Designing a nanobody against a Christiangramia pentapeptide repeat protein

The target is a pentapeptide repeat-containing protein from Christiangramia, possibly a single domain of it: MGLSFDQCEMFGFNFKAQNGIFDHSSFYKVRLPGFQAQNCSFKNVDFTEAILKEAHFKGSDFTNAIFERTELEKADLLNTSNLRLDPEVNLIKQAKLDLEALPGLLTKFSLNIKQ

The starting binder is a nanobody, numbered sequentially along its chain: DVQLVESGGGLVQAGGSLRLSCAASGFTSSNSVMYWGRQAPGKGREWVSGIISFNGIRAYASSVKGRFTISRDNAKNTLYLQMNNLKPEDTALYYCVKLSLGPLSDRRVVIEFDYWGQGTQVTVSS

A model of the two together, with the target as the first chain:
């Protein structure tokens, strides 16, 4: 379970966020290239149509997070938890992933593109 | 200059079978996540089946599970989709996708390139 920390650097400054909690928030259509969000909790967060190119999510938890038409090119997704990314509807070229996260690209849950 | 080339589509009666192939024209890393997608007329794209090249983990959409089998020939670097008991609702343009991975180092990967085939038509008559 993540530590509670309500404030996290969100606007792409070169400052490392730690232990922020954003659970149940919406990042719908946000534009945050270079977003510094290491070790954050994003449970049940909506990232639909967010622009997160080169974001730094290392160590973050994405349990039940929604990625639909999300731009994640070159994002650092190492050591993330519960990541499900459908390559059909998300831009993931050059993203960094753990080997253990690769099945999250293949599950039938990642193919719900009608939303 | 790498292209994915699908083949094996065609016209078939309901209940029939087809085997699709997807081969790369040129050098590309053998470490990959590969999958088949399809697009029926007037509908959005639908993920069908995928495989991780180096550990053989496979996944299927519920609409095709038990009827379709994904496989890969590592020596030929060719992806296959065996489609059995075909139904009219399987009619679609079938395309393959390859997410080419960088070196497997320290349990990490980078998705270096994505390659998309142009597709092969499958038409199932009733």

Every structure and every effect on binding described here is predicted by computation, not measured.

What happens on changing the binder's tyrosine 35 to aspartate, when this CDR1 residue rests against target Pro87 and Glu88 and hydrogen-bonds to the latter? The variant is predicted to bind more weakly. It has no reliable modelled pose, but aspartate probably sacrifices the ring's packing while bringing a negative charge near the glutamate.

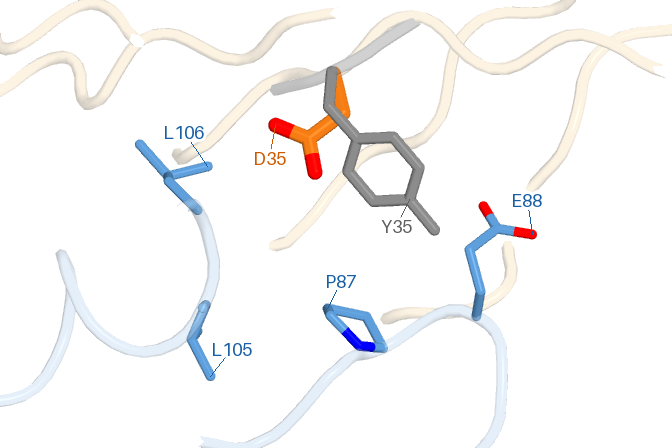
Tyrosine 35 to aspartate near target Pro87 and Glu88, with the old side chain gray, the new one orange and target residues blue. These views use one predicted model apiece and draw its polar contacts as dashes; the text follows the consensus of the predictions, so the two can differ.

The binder's Gly50, in CDR2, only grazes target Leu106, so how does glycine 50 to methionine fare? This substitution is expected to hurt. The new contacts are uncertain, though there may be too little room for a long side chain.

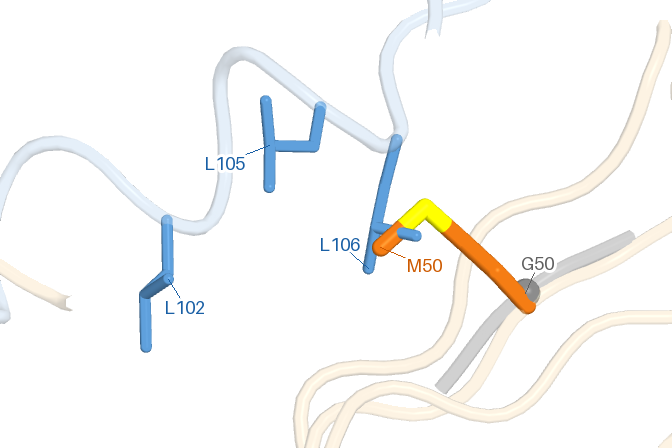
Glycine 50 to methionine, with target Leu102, Leu105 and Leu106.

What about leucine 99 to phenylalanine, at a CDR3 position that leans on target Pro87? The predicted effect is negative. Both residues are hydrophobic, which suggests a problem of shape, with the rigid ring fitting poorly where leucine sits.

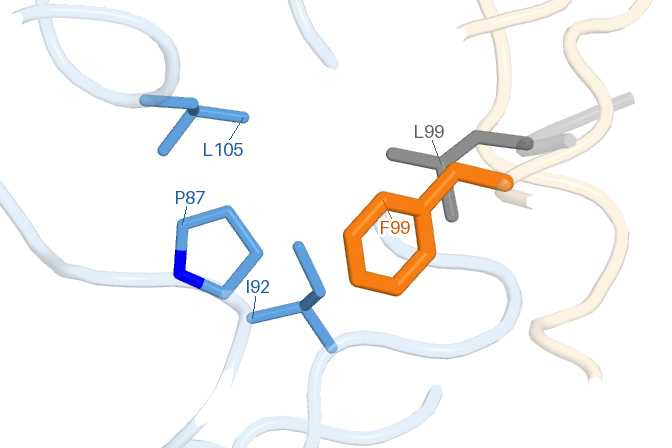
The binder's leucine 99 to phenylalanine, with target Pro87, Ile92 and Leu105.

Further along CDR3, Val109 pairs its backbone with that of target Leu97 and nestles among target Leu97, Leu99 and Leu102. What does valine 109 to serine do? It is predicted to weaken binding. Serine can make the same backbone bond in principle, so the likely cost is a small polar side chain among leucines.

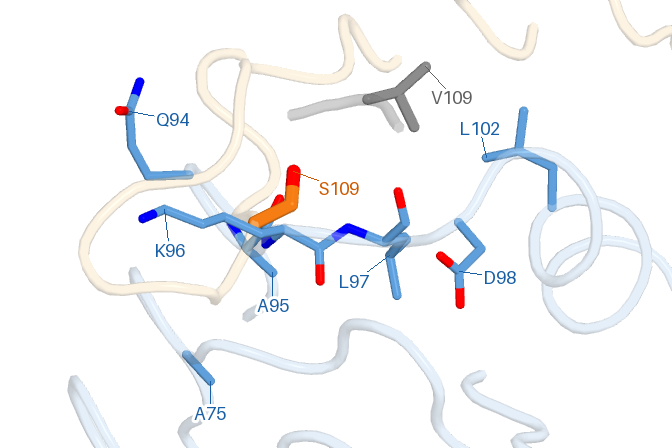
Valine 109 to serine, with target Leu97, Asp98 and Leu102.

Its neighbour Val110 lies against target Gln94, so what follows from valine 110 to proline? This variant is predicted to bind worse. Binder residues on both sides form backbone hydrogen bonds with the target, and proline's constrained ring may distort that strand-like pairing.

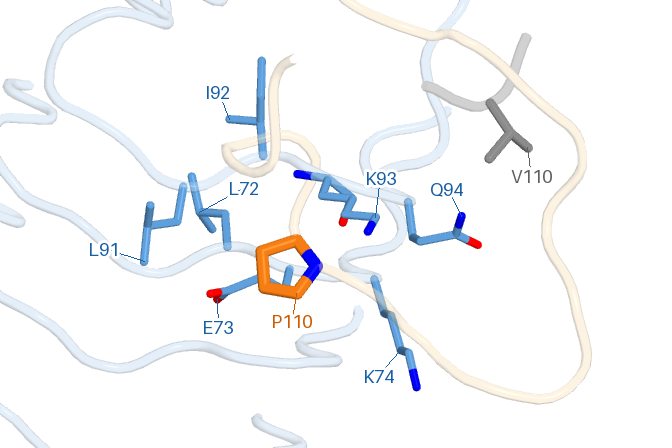
Valine 110 to proline, with target Ile92, Lys93 and Gln94.

In CDR2, Ala59 sits against target Leu106. How does alanine 59 to lysine compare? The substitution is expected to hurt. No dependable pose emerges, but a long, charged side chain plausibly suits this close hydrophobic contact poorly.

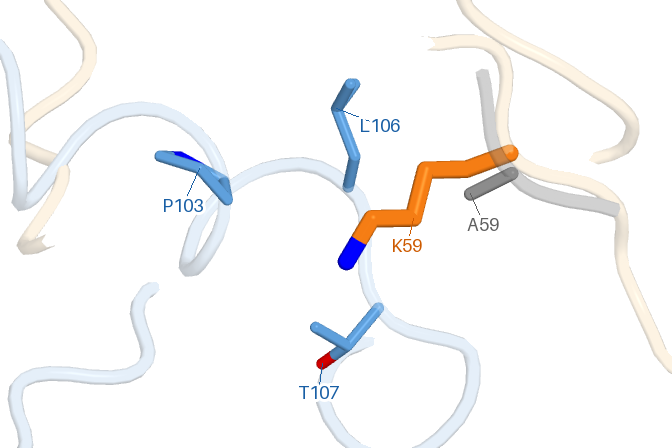
Alanine 59 to lysine, with target Pro103, Leu106 and Thr107.

And what of alanine 59 to glycine, at the same contact with target Leu106? This variant is predicted to bind more tightly, and it replaces the starting design as the parent, the design on which further substitutions are made. Gly59 lightly touches target Leu106, Ser110 and Leu111. Together with the lysine result, this suggests that less bulk lets this part of the binder settle closer.

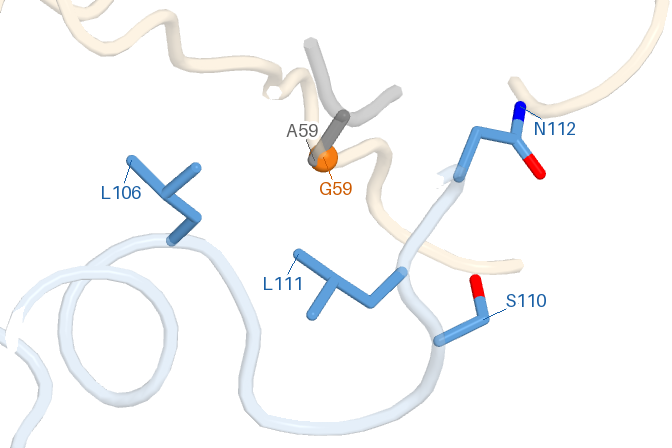
Alanine 59 to glycine, with target Leu106, Ser110, Leu111 and Asn112.

With Gly59 in place, what comes of changing the binder's leucine 99 to tyrosine, where it meets target Pro87? The variant is predicted to bind far more weakly than the parent. Its contacts are uncertain, but both aromatic replacements point to limited space, and tyrosine may also bury a hydroxyl without a partner.

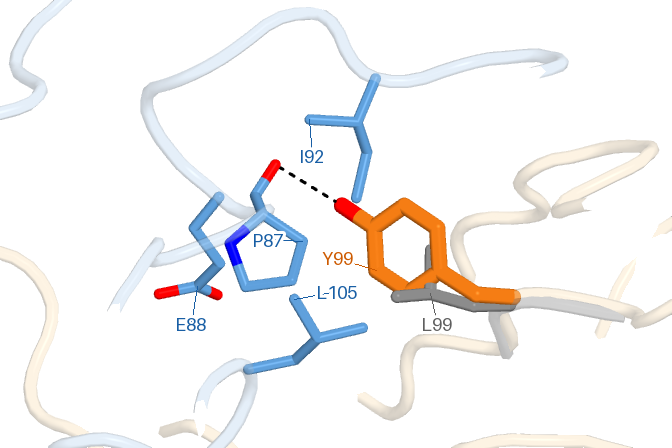
The binder's leucine 99 to tyrosine, with target Pro87, Glu88, Ile92 and Leu105.

Ile51 in CDR2 brushes target Leu106, while Ile111 in CDR3 packs against target Ile92 and Leu97 and makes backbone hydrogen bonds with target Gln94 and Ala95. What if isoleucine 51 to threonine comes with isoleucine 111 to valine? The pair is predicted to weaken binding. Valine may fill the hydrophobic site less fully, or threonine may unsettle CDR2, and the two effects cannot be separated.

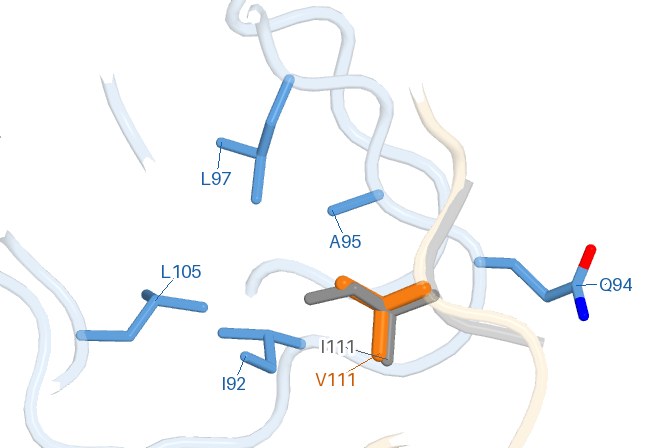
Isoleucine 111 to valine, with target Ile92, Gln94, Ala95 and Leu97.

The parent's Glu112, in CDR3, makes only glancing contact with target Lys93 and Gln94. How does glutamate 112 to tyrosine turn out? The predicted effect is strongly negative. Such light contacts do not explain so large a change, although losing a negative charge near the lysine or adding a bulky ring could contribute.

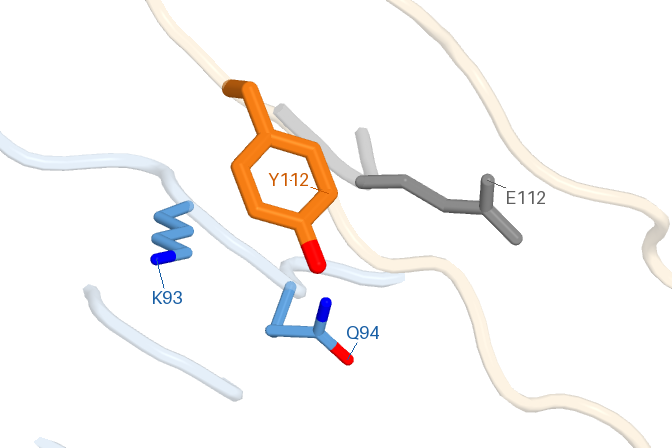
Glutamate 112 to tyrosine, with target Lys93 and Gln94.

Arg107 in CDR3 meets target Leu99 through packing and a backbone hydrogen bond, and forms a salt bridge with target Glu100. What results from arginine 107 to glutamate together with glycine 50 to aspartate, at the edge of target Leu106? This variant is predicted to bind much worse. The charge reversal could repel target Glu100, and aspartate could crowd position 50, but neither can be singled out.

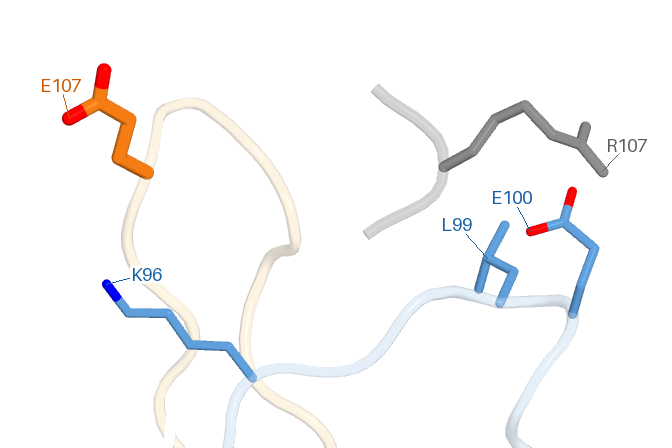
Arginine 107 to glutamate, with target Lys96, Leu99 and Glu100.

In CDR2, Arg58 shares a backbone hydrogen bond with target Asn112, so what does arginine 58 to threonine bring? Predicted binding is about the same, and the parent keeps its arginine. Threonine makes the same bond, which probably explains the tolerance, since the bond uses no side-chain atoms.

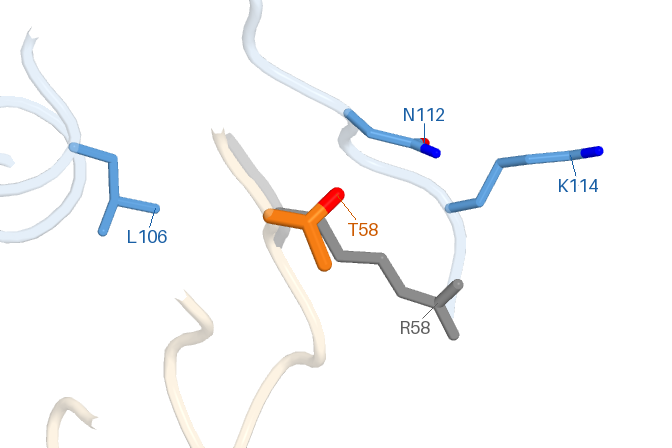
Arginine 58 to threonine, with target Leu106, Asn112 and Lys114.

The binder's Tyr35 still engages target Pro87 and Glu88, and its Val109 still pairs with target Leu97 amid the leucines. How do tyrosine 35 to phenylalanine and valine 109 to proline act together? They are expected to hurt a great deal. Phenylalanine lacks the hydroxyl that bonds to target Glu88, and proline lacks the amide hydrogen used in backbone pairing. Either loss, or both, could be responsible.

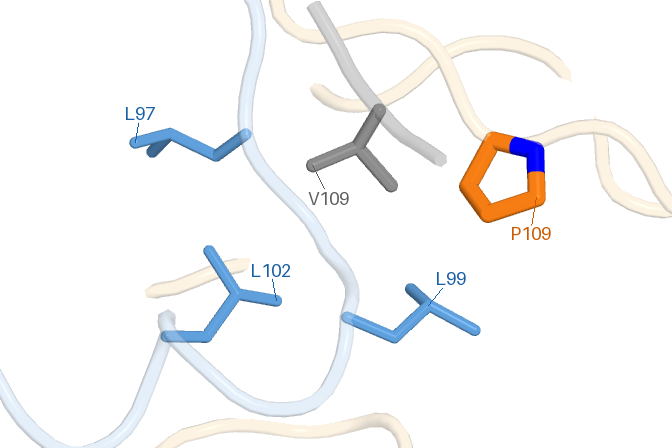
Valine 109 to proline, with target Leu97, Leu99 and Leu102.

What about valine 110 to methionine with glutamate 112 to aspartate, where the valine rests on target Gln94 and the glutamate skims target Lys93 and Gln94? The combination is predicted to strengthen binding, and both substitutions join Gly59 in the parent. Met110 keeps the packing against target Gln94, and Asp112 just reaches target Lys93.

Elsewhere in the loop, the binder's Leu104 now meets target Lys96, its Arg108 forms a salt bridge with target Asp98, and its Ile111 touches target Lys93, while its Val109 loses contact with target Leu102. The gain may come from CDR3 settling differently, and neither substitution can take the credit alone.

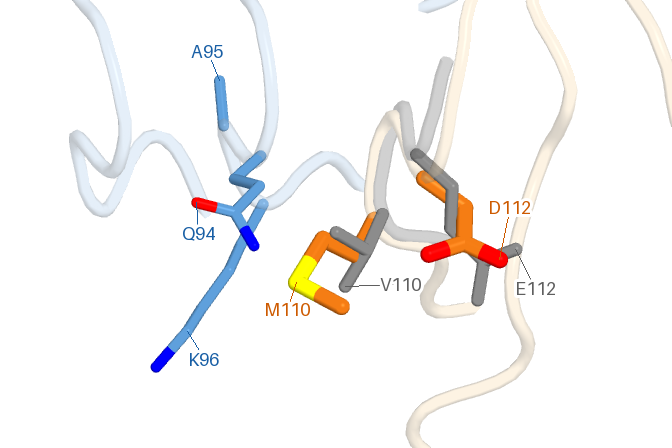
Valine 110 to methionine and glutamate 112 to aspartate, with target Gln94, Ala95 and Lys96.

In this parent, Arg107 lies against target Leu99 and bonds to its backbone. What is the effect of arginine 107 to tyrosine? The variant is predicted to bind far more weakly. It cannot be placed with confidence, but like the earlier glutamate, tyrosine removes a positive charge near target Glu100, which may be what matters.

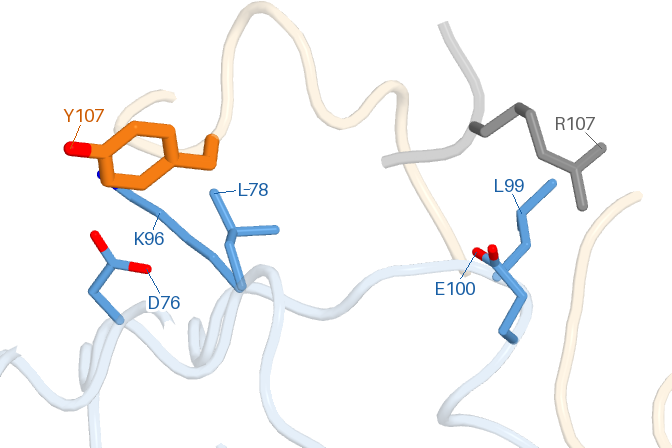
Arginine 107 to tyrosine, with target Lys96, Leu99 and Glu100.

The adjacent Arg108 touches target Leu78 and forms a salt bridge with target Asp98, while sitting near the like charge of target Lys58. Which way does arginine 108 to glutamine go? It is expected to help, and the variant becomes the parent. Gln108 keeps the contact with target Leu78 and loses both charge interactions. The binder's Arg107 also stops packing against target Leu99, as does its Ile111 against target Lys93. Relief of the repulsion plausibly outweighs these losses.

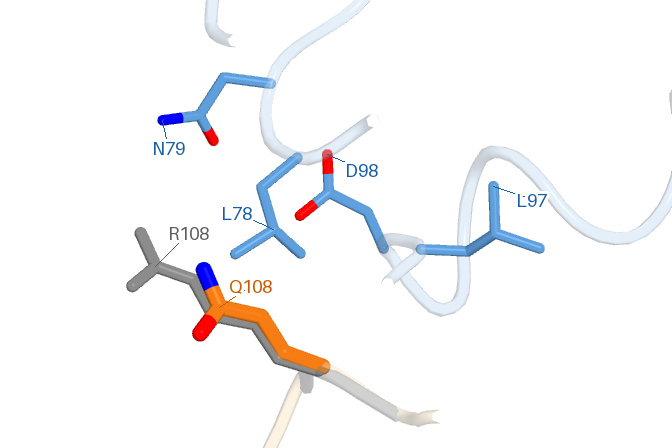
Arginine 108 to glutamine, with target Leu78, Asn79, Leu97 and Asp98.

The best design overall therefore carries alanine 59 to glycine, arginine 108 to glutamine, valine 110 to methionine and glutamate 112 to aspartate. It is predicted to bind far better than the starting design, with moderate confidence in the modelled interface.

Its sequence is: DVQLVESGGGLVQAGGSLRLSCAASGFTSSNSVMYWGRQAPGKGREWVSGIISFNGIRGYASSVKGRFTISRDNAKNTLYLQMNNLKPEDTALYYCVKLSLGPLSDRQVMIDFDYWGQGTQVTVSS

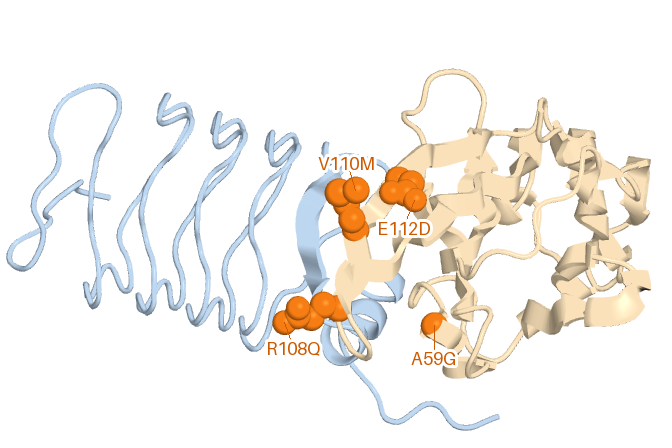
The final complex, with the target pale blue, the binder pale orange and side chains that differ from the start as orange spheres.

What, then, does this target want from a binder? The predictions favor a CDR3 that pairs backbone to backbone with target Gln94, Ala95, Leu97 and Leu99, through binder positions 107, 109 and 111. Along that stretch of the binder they favor hydrophobic Val109 and Ile111, a positive Arg107 facing target Glu100, a neutral glutamine at 108, and methionine at 110 together with aspartate at 112.

Around it, the modelled interface sets the binder's Val33, Trp47, Ile52 and Phe54 against the hydrophobic surface of target Leu99, Leu102, Pro103 and Leu106, though no variant tests those binder positions. The binder's Tyr35, Arg45 and Tyr95 supply hydrogen bonds and a positive charge to target Glu88. The predictions also favor glycine at binder positions 50 and 59 and leucine at 99. They argue against long side chains at 50 and 59, aromatic rings at 99, 107 or 112, an acid at 35, serine at 109, and proline within the paired stretch of CDR3.